# Substitutions in a nanobody directed at a Flavobacterium host attachment protein

Target, Flavobacterium host attachment protein (possibly a single domain): MKNWKKQTGVWIDSSEAVIITLFDGGENVTEIKSGIYYDDEIDKGASSRYGQEAHHYKYGKQNNNQLDHFLDNVISQVKESDELFIFGPAETKTKLHQKIYDEHLIDYRKLKSVQATNKMTPSEILANVKEFYKN

Starting nanobody, numbered sequentially like the target: QVQLQESGGGLVQPGGSLRLSCTASESLSSLNTVGWYRQISGKERELVARIFIELGPPDYSDSVKGRFTITRDNTKNTVYLQMNSLKRGDTAVYYCNALPQGAPAGNQIWGQGTQVTVSS

Structure prediction before any mutation:
Amino acid sequence: MKNWKKQTGVWIDSSEAVIITLFDGGENVTEIKSGIYYDDEIDKGASSRYGQEAHHYKYGKQNNNQLDHFLDNVISQVKESDELFIFGPAETKTKLHQKIYDEHLIDYRKLKSVQATNKMTPSEILANVKEFYKN
Amino acid sequence: QVQLQESGGGLVQPGGSLRLSCTASESLSSLNTVGWYRQISGKERELVARIFIELGPPDYSDSVKGRFTITRDNTKNTVYLQMNSLKRGDTAVYYCNALPQGAPAGNQIWGQGTQVTVSS
């Protein structure tokens, strides 16, 4: 019995990832928090270049281990995907791509695109994944 | 829309080198990915090497790592594949491929292909 094709999109920034997997007849949504906070962004009312939203981050630049753990968790959620699309507003997407390629944790050929985007709502993220994989 | 033109294929002995060129009809900045696929006779097309124009490191298939290098020249809208230490198993038609910025996955663009033959 042949399984349906699993097409996955990962929206990711420094604080979270939203993972959407499309399959015949539906989608699955998973959210993962990084737990990484930066105090200076809280004090400065940090915003993206495309918005004026204040983002509150707690921990300072703690360590690469916490980032690695976050990225490992994301990768574990997409291991069974047939196609992968990564997008987001921060350098975190580039670090995820690098980790996938360097560590051979999944087949890099599944990765179809890595795109810079703005911060998005969950509904916008879903729409973007569906648009990328439309026929 | 965007067109891709390959060149640089040919006949070479095992251990030899070739450089393939892929020139886009528009600026490379209009593309998300540019890369090379190959089709070995009797097999499906397979990814050889790929760059993400704005982001990330190049991808190489395991069979070509350390032997092939993908590079680009933005002023000439051209992506190169330097193929060193060629083996008989590298004989294939090589295709340039690109995905435009913002395009769905299915909107990939293909060149017409260039033959590489490694024969002793």

All structures and effects below were computed, not measured, and rest on assessments of predicted interfaces.

## Arginine 50 to lysine, leucine 55 to isoleucine

Introducing Lys50 and Ile55 into CDR2 was predicted to make the nanobody bind worse. Arg50 had hydrogen-bonded to the backbone of target Tyr108 and Leu111, whereas lysine reached only Leu111. Ile55 gained packing against target Lys93 and Val114, perhaps too little to compensate.

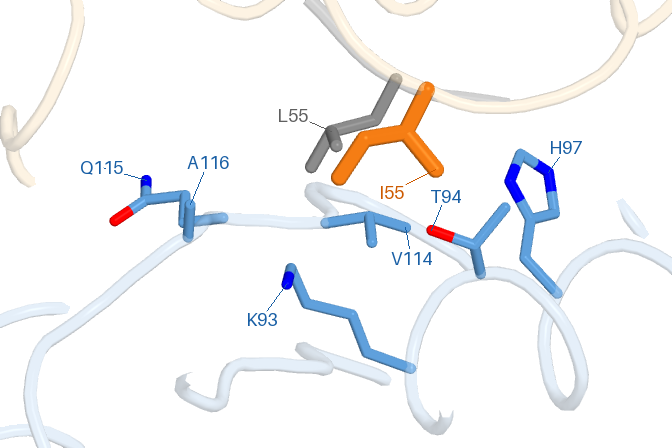
Leucine 55 to isoleucine (old side chain gray, new orange), with target residues including Lys93, Thr94 and Val114 in blue. Here and below, any dashes link polar atoms that lie close in one sampled model; the text counts only contacts that most of the models share.

## Proline 58 to tryptophan, aspartate 59 to serine

In the CDR2 mutant carrying Trp58 and Ser59, predicted binding diminished. Tryptophan lay against target His97, Ile100, Tyr101 and Leu111, where proline had only grazed Tyr101. Serine, however, lost aspartate's hydrogen bond to His97 and its contact with Tyr101, which may have outweighed the added packing.

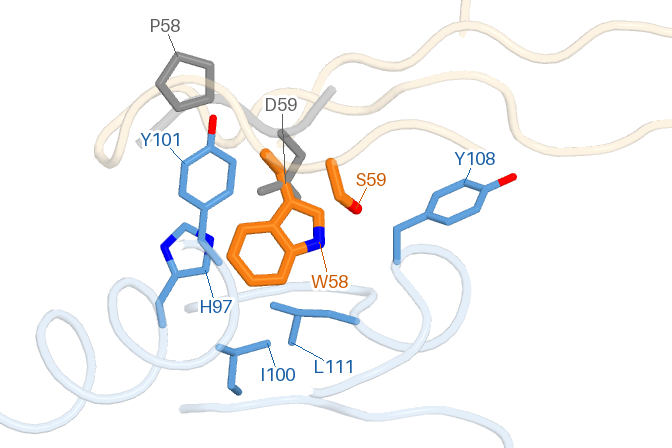
Proline 58 to tryptophan and aspartate 59 to serine, with target His97, Tyr101 and Tyr108.

## Proline 57 to leucine, proline 58 to glutamate

With Leu57 and Glu58 in CDR2, the candidate was expected to bind better and became the parent. Pro57 had contacted target His97 and Gln98; leucine contacted Thr94 and His97. Position 58 still only skimmed target Tyr101, suggesting that leucine's fit against the helix mattered more, although neither substitution was tested alone.

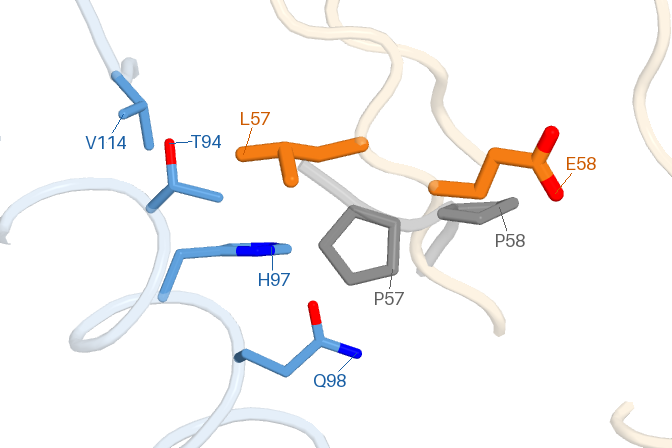
Proline 57 to leucine and proline 58 to glutamate, with target Thr94, His97 and Gln98.

## Arginine 50 to leucine, glycine 102 to leucine

For Leu50 in CDR2 with Leu102 in CDR3, predicted binding was sharply down. No reliable complex emerged. In the parent, Arg50 hydrogen-bonded to the backbone of target Leu111, and Gly102 brushed target Gln115. A leucine side chain cannot donate that bond, offering one possible explanation.

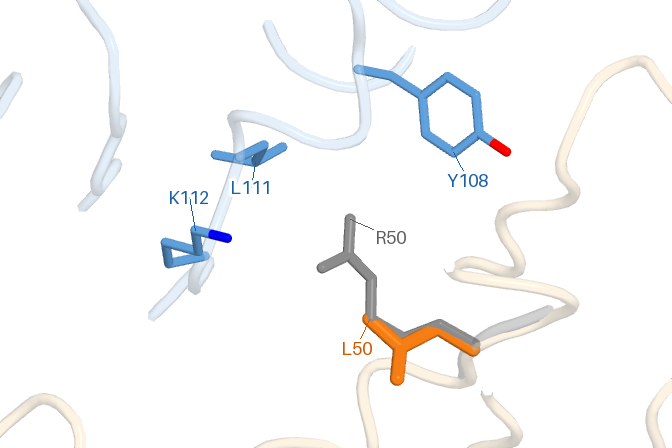
Arginine 50 to leucine, overlaid on the parent's pose, with target Tyr108, Leu111 and Lys112.

## Arginine 50 to proline, leucine 57 to phenylalanine

Pro50 and Phe57 were introduced into CDR2, and computed affinity worsened greatly. The nanobody could not be placed with confidence. Proline removed the side chain that bonded to target Leu111 and may have distorted the binder's backbone, while phenylalanine may have crowded target Thr94 and His97.

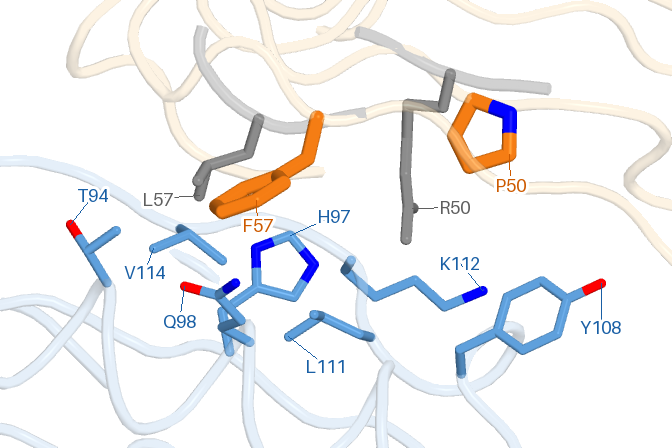
Arginine 50 to proline and leucine 57 to phenylalanine, with target Thr94, His97 and Leu111.

## Leucine 99 to phenylalanine

The binder bearing Phe99 in CDR3 was predicted to hold the target less well than the parent. Leucine had rested against target Phe132; phenylalanine lost that contact and merely grazed target Lys112. The pose shifted and binder Phe52 changed partners, suggesting that the rigid ring fitted leucine's space poorly.

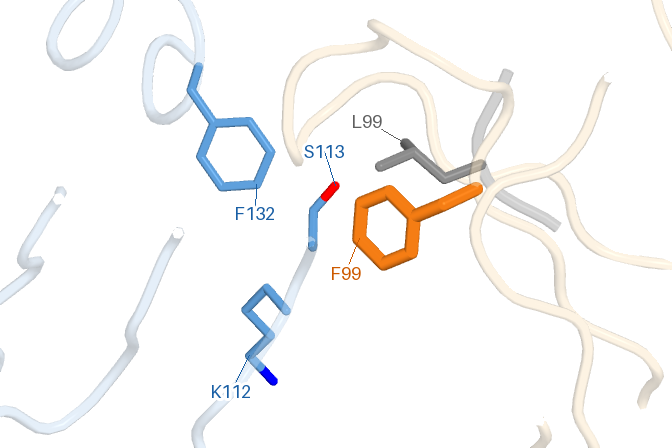
Leucine 99 to phenylalanine, with target Lys112, Ser113 and Phe132.

## Glutamate 54 to leucine, proline 104 to tyrosine

Leu54 in CDR2 and Tyr104 in CDR3 together made modelled binding far weaker. The binding geometry was uncertain. Glu54 had scarcely touched target Ala116, whereas Pro104 had lain against target Lys134. Losing proline's compact shape and backbone restraint may have unsettled CDR3.

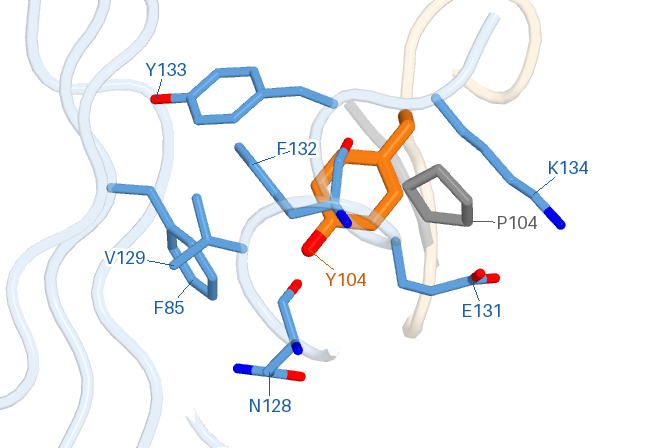
Proline 104 to tyrosine, overlaid on the parent's pose, with target Glu131, Phe132 and Lys134.

## Alanine 103 to tryptophan

In the CDR3 mutant carrying Trp103, predicted binding was greatly diminished. No dependable pose was found. Alanine had made only glancing contact with target Phe132, but the position apparently could not accommodate a large indole ring.

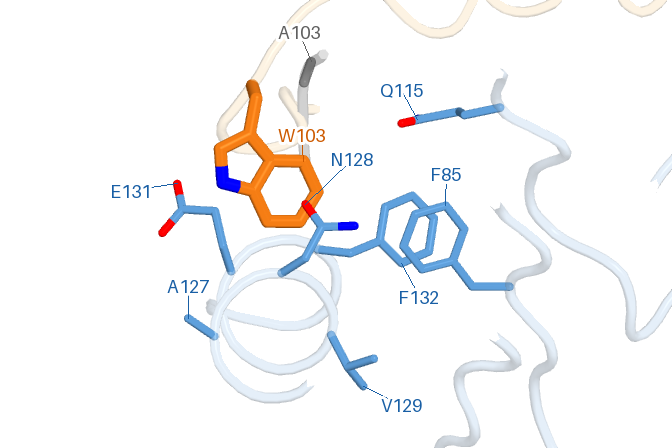
Alanine 103 to tryptophan, overlaid on the parent's pose, with target Phe85, Gln115 and Phe132.

## Phenylalanine 52 to methionine, proline 104 to tryptophan

With Met52 in CDR2 and Trp104 in CDR3, the nanobody was expected to bind far worse. Its placement was unresolved. Phe52 had packed against target His97, Ser113 and Val114, and Pro104 against Lys134. Either the loss of the flat phenyl ring or the bulk at 104 could have been responsible.

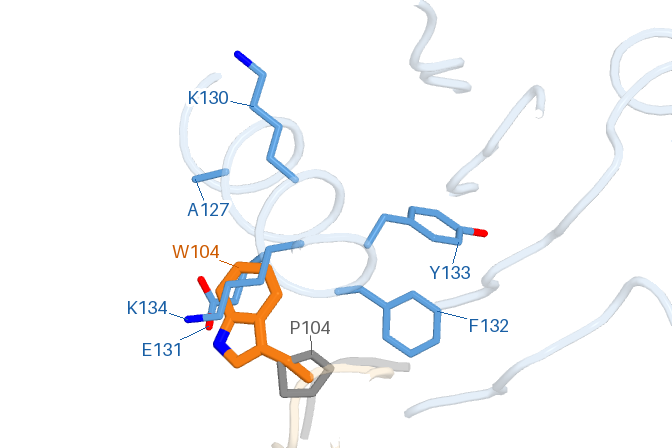
Proline 104 to tryptophan, overlaid on the parent's pose, with target Glu131, Phe132 and Lys134.

## Threonine 33 to asparagine

For Asn33 in CDR1, predicted binding was up, and this candidate became the parent. Threonine had made no consistent target contact. Asparagine hydrogen-bonded to the backbone of target Lys112, probably because its amide reached farther than threonine's hydroxyl.

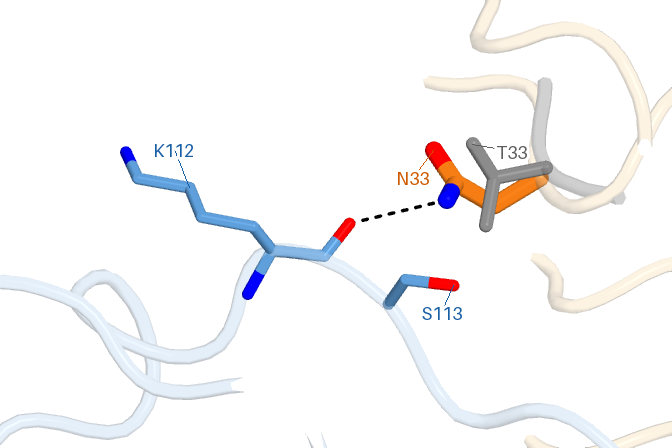
Threonine 33 to asparagine, with target Lys112 and Ser113.

## Glycine 102 to asparagine

Asn102 was introduced into CDR3, and computed affinity was roughly maintained. Like glycine, asparagine only brushed target Gln115, consistent with a peripheral position. The substitution was not carried forward.

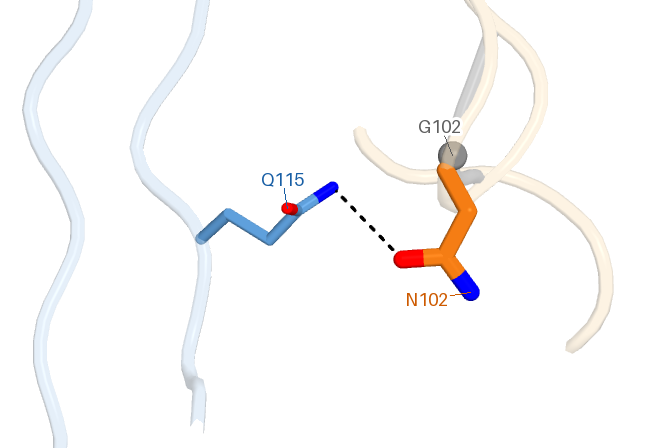
Glycine 102 to asparagine, with target Gln115.

## Asparagine 33 to proline, aspartate 59 to glutamate

The binder bearing Pro33 in CDR1 and Glu59 in CDR2 was predicted to hold the target far less well than the parent. In a shifted pose, Pro33 met target Tyr101, and the hydrogen bonds from binder positions 32 and 33 to target Ser113 and Lys112 disappeared. Glu59 still bonded to target His97 but packed against Gln98 instead of Tyr101 and Tyr108. Either substitution could have caused the displacement.

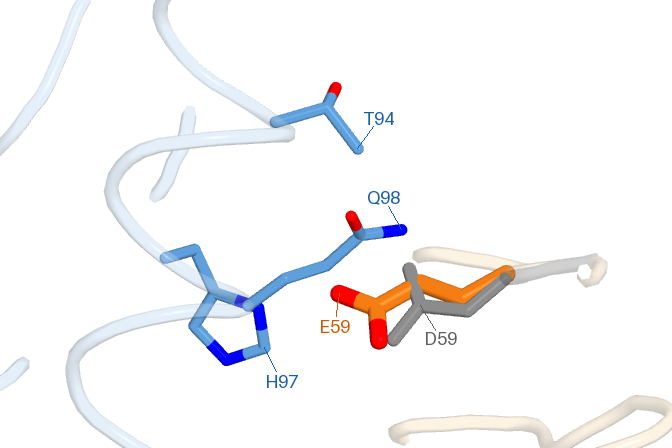
Aspartate 59 to glutamate, with the parent overlaid on the new pose beside target Thr94, His97 and Gln98.

## Arginine 50 to glutamate, aspartate 59 to isoleucine

Placing Glu50 and Ile59 in CDR2 made predicted binding much worse. The modelled complex was unreliable. Neither side chain could be expected to reproduce the parent's hydrogen bonds, from Arg50 to the backbone of target Tyr108 and Leu111 and from Asp59 to target His97.

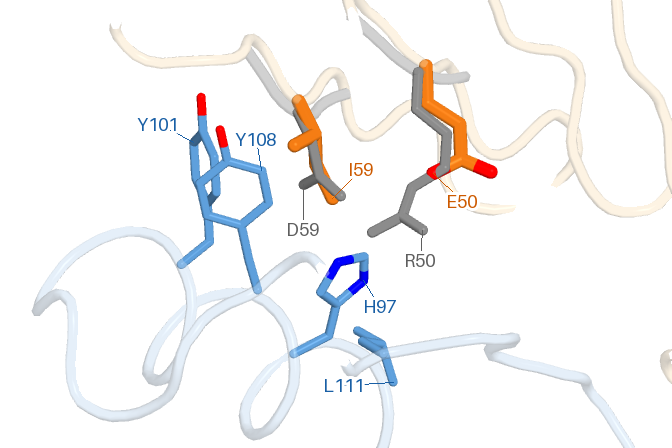
Arginine 50 to glutamate and aspartate 59 to isoleucine, with target His97, Tyr108 and Leu111.

## Glutamate 58 to proline, alanine 105 to lysine

In the mutant with Pro58 restored in CDR2 and Lys105 in CDR3, predicted binding was enhanced, and both were kept. Lysine preserved alanine's packing and backbone hydrogen bond with target Phe132 and added a salt bridge to target Glu83. Proline settled against target Tyr101, which glutamate had only skimmed. Both the charge pairing and the packing may have contributed.

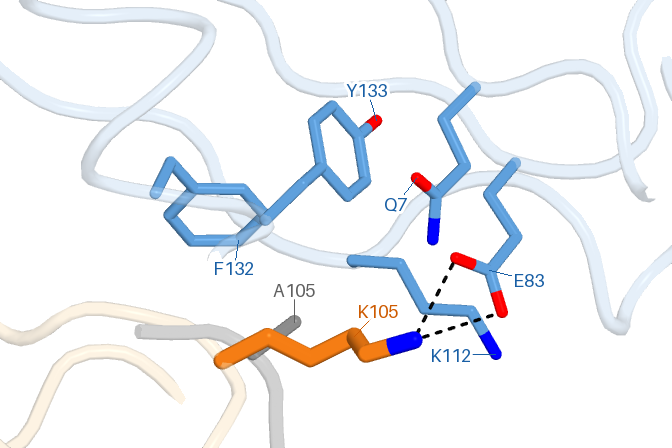
Alanine 105 to lysine, with target Glu83, Phe132 and Tyr133.

## Asparagine 33 to glutamine, arginine 50 to lysine

With Gln33 in CDR1 and Lys50 in CDR2, the nanobody was expected to bind worse. Glutamine kept the hydrogen bond to the backbone of target Lys112. Lysine avoided arginine's close approach to that residue's positive charge, but again bonded only to target Leu111, making the lost Tyr108 bond a likely cause.

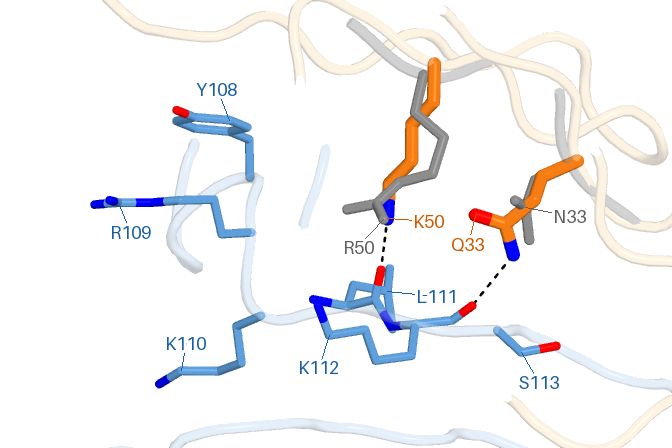
Asparagine 33 to glutamine and arginine 50 to lysine, with target Tyr108, Leu111 and Lys112.

## Threonine 33 to asparagine, proline 57 to leucine and alanine 105 to lysine combined

The best design carried these three net substitutions. It was predicted to bind far better than the starting nanobody, through a confidently modelled interface.

Final sequence: QVQLQESGGGLVQPGGSLRLSCTASESLSSLNNVGWYRQISGKERELVARIFIELGLPDYSDSVKGRFTITRDNTKNTVYLQMNSLKRGDTAVYYCNALPQGAPKGNQIWGQGTQVTVSS

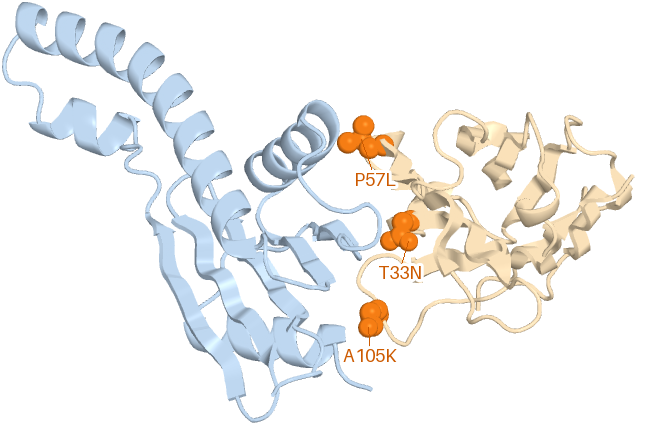
The final complex, with the target pale blue, the binder pale orange and its substituted side chains Asn33, Leu57 and Lys105 as orange spheres.

The predictions favored hydrogen bonds to the target backbone between Tyr108 and Val114, supplied by amides at binder positions 32 and 33 and by Arg50, whose guanidinium could bridge two sites. They also favored hydrophobic packing by binder Phe52, Leu55, Leu57 and Pro58 along the target helix from Thr94 to Tyr101. Binder Asp59 was best retained, although in the final model it packed against target Tyr108 without its earlier His97 bond. In CDR3, the preference was for Leu99, compact residues at 103 and 104, and a long cationic side chain at 105 reaching target Glu83.

The predictions disfavored aromatic residues at binder positions 99 and 103. Candidates that replaced Arg50, Phe52 or Asp59, or introduced proline at 33 or an aromatic at 104, also fared worse, though each carried a second substitution that could have shared responsibility.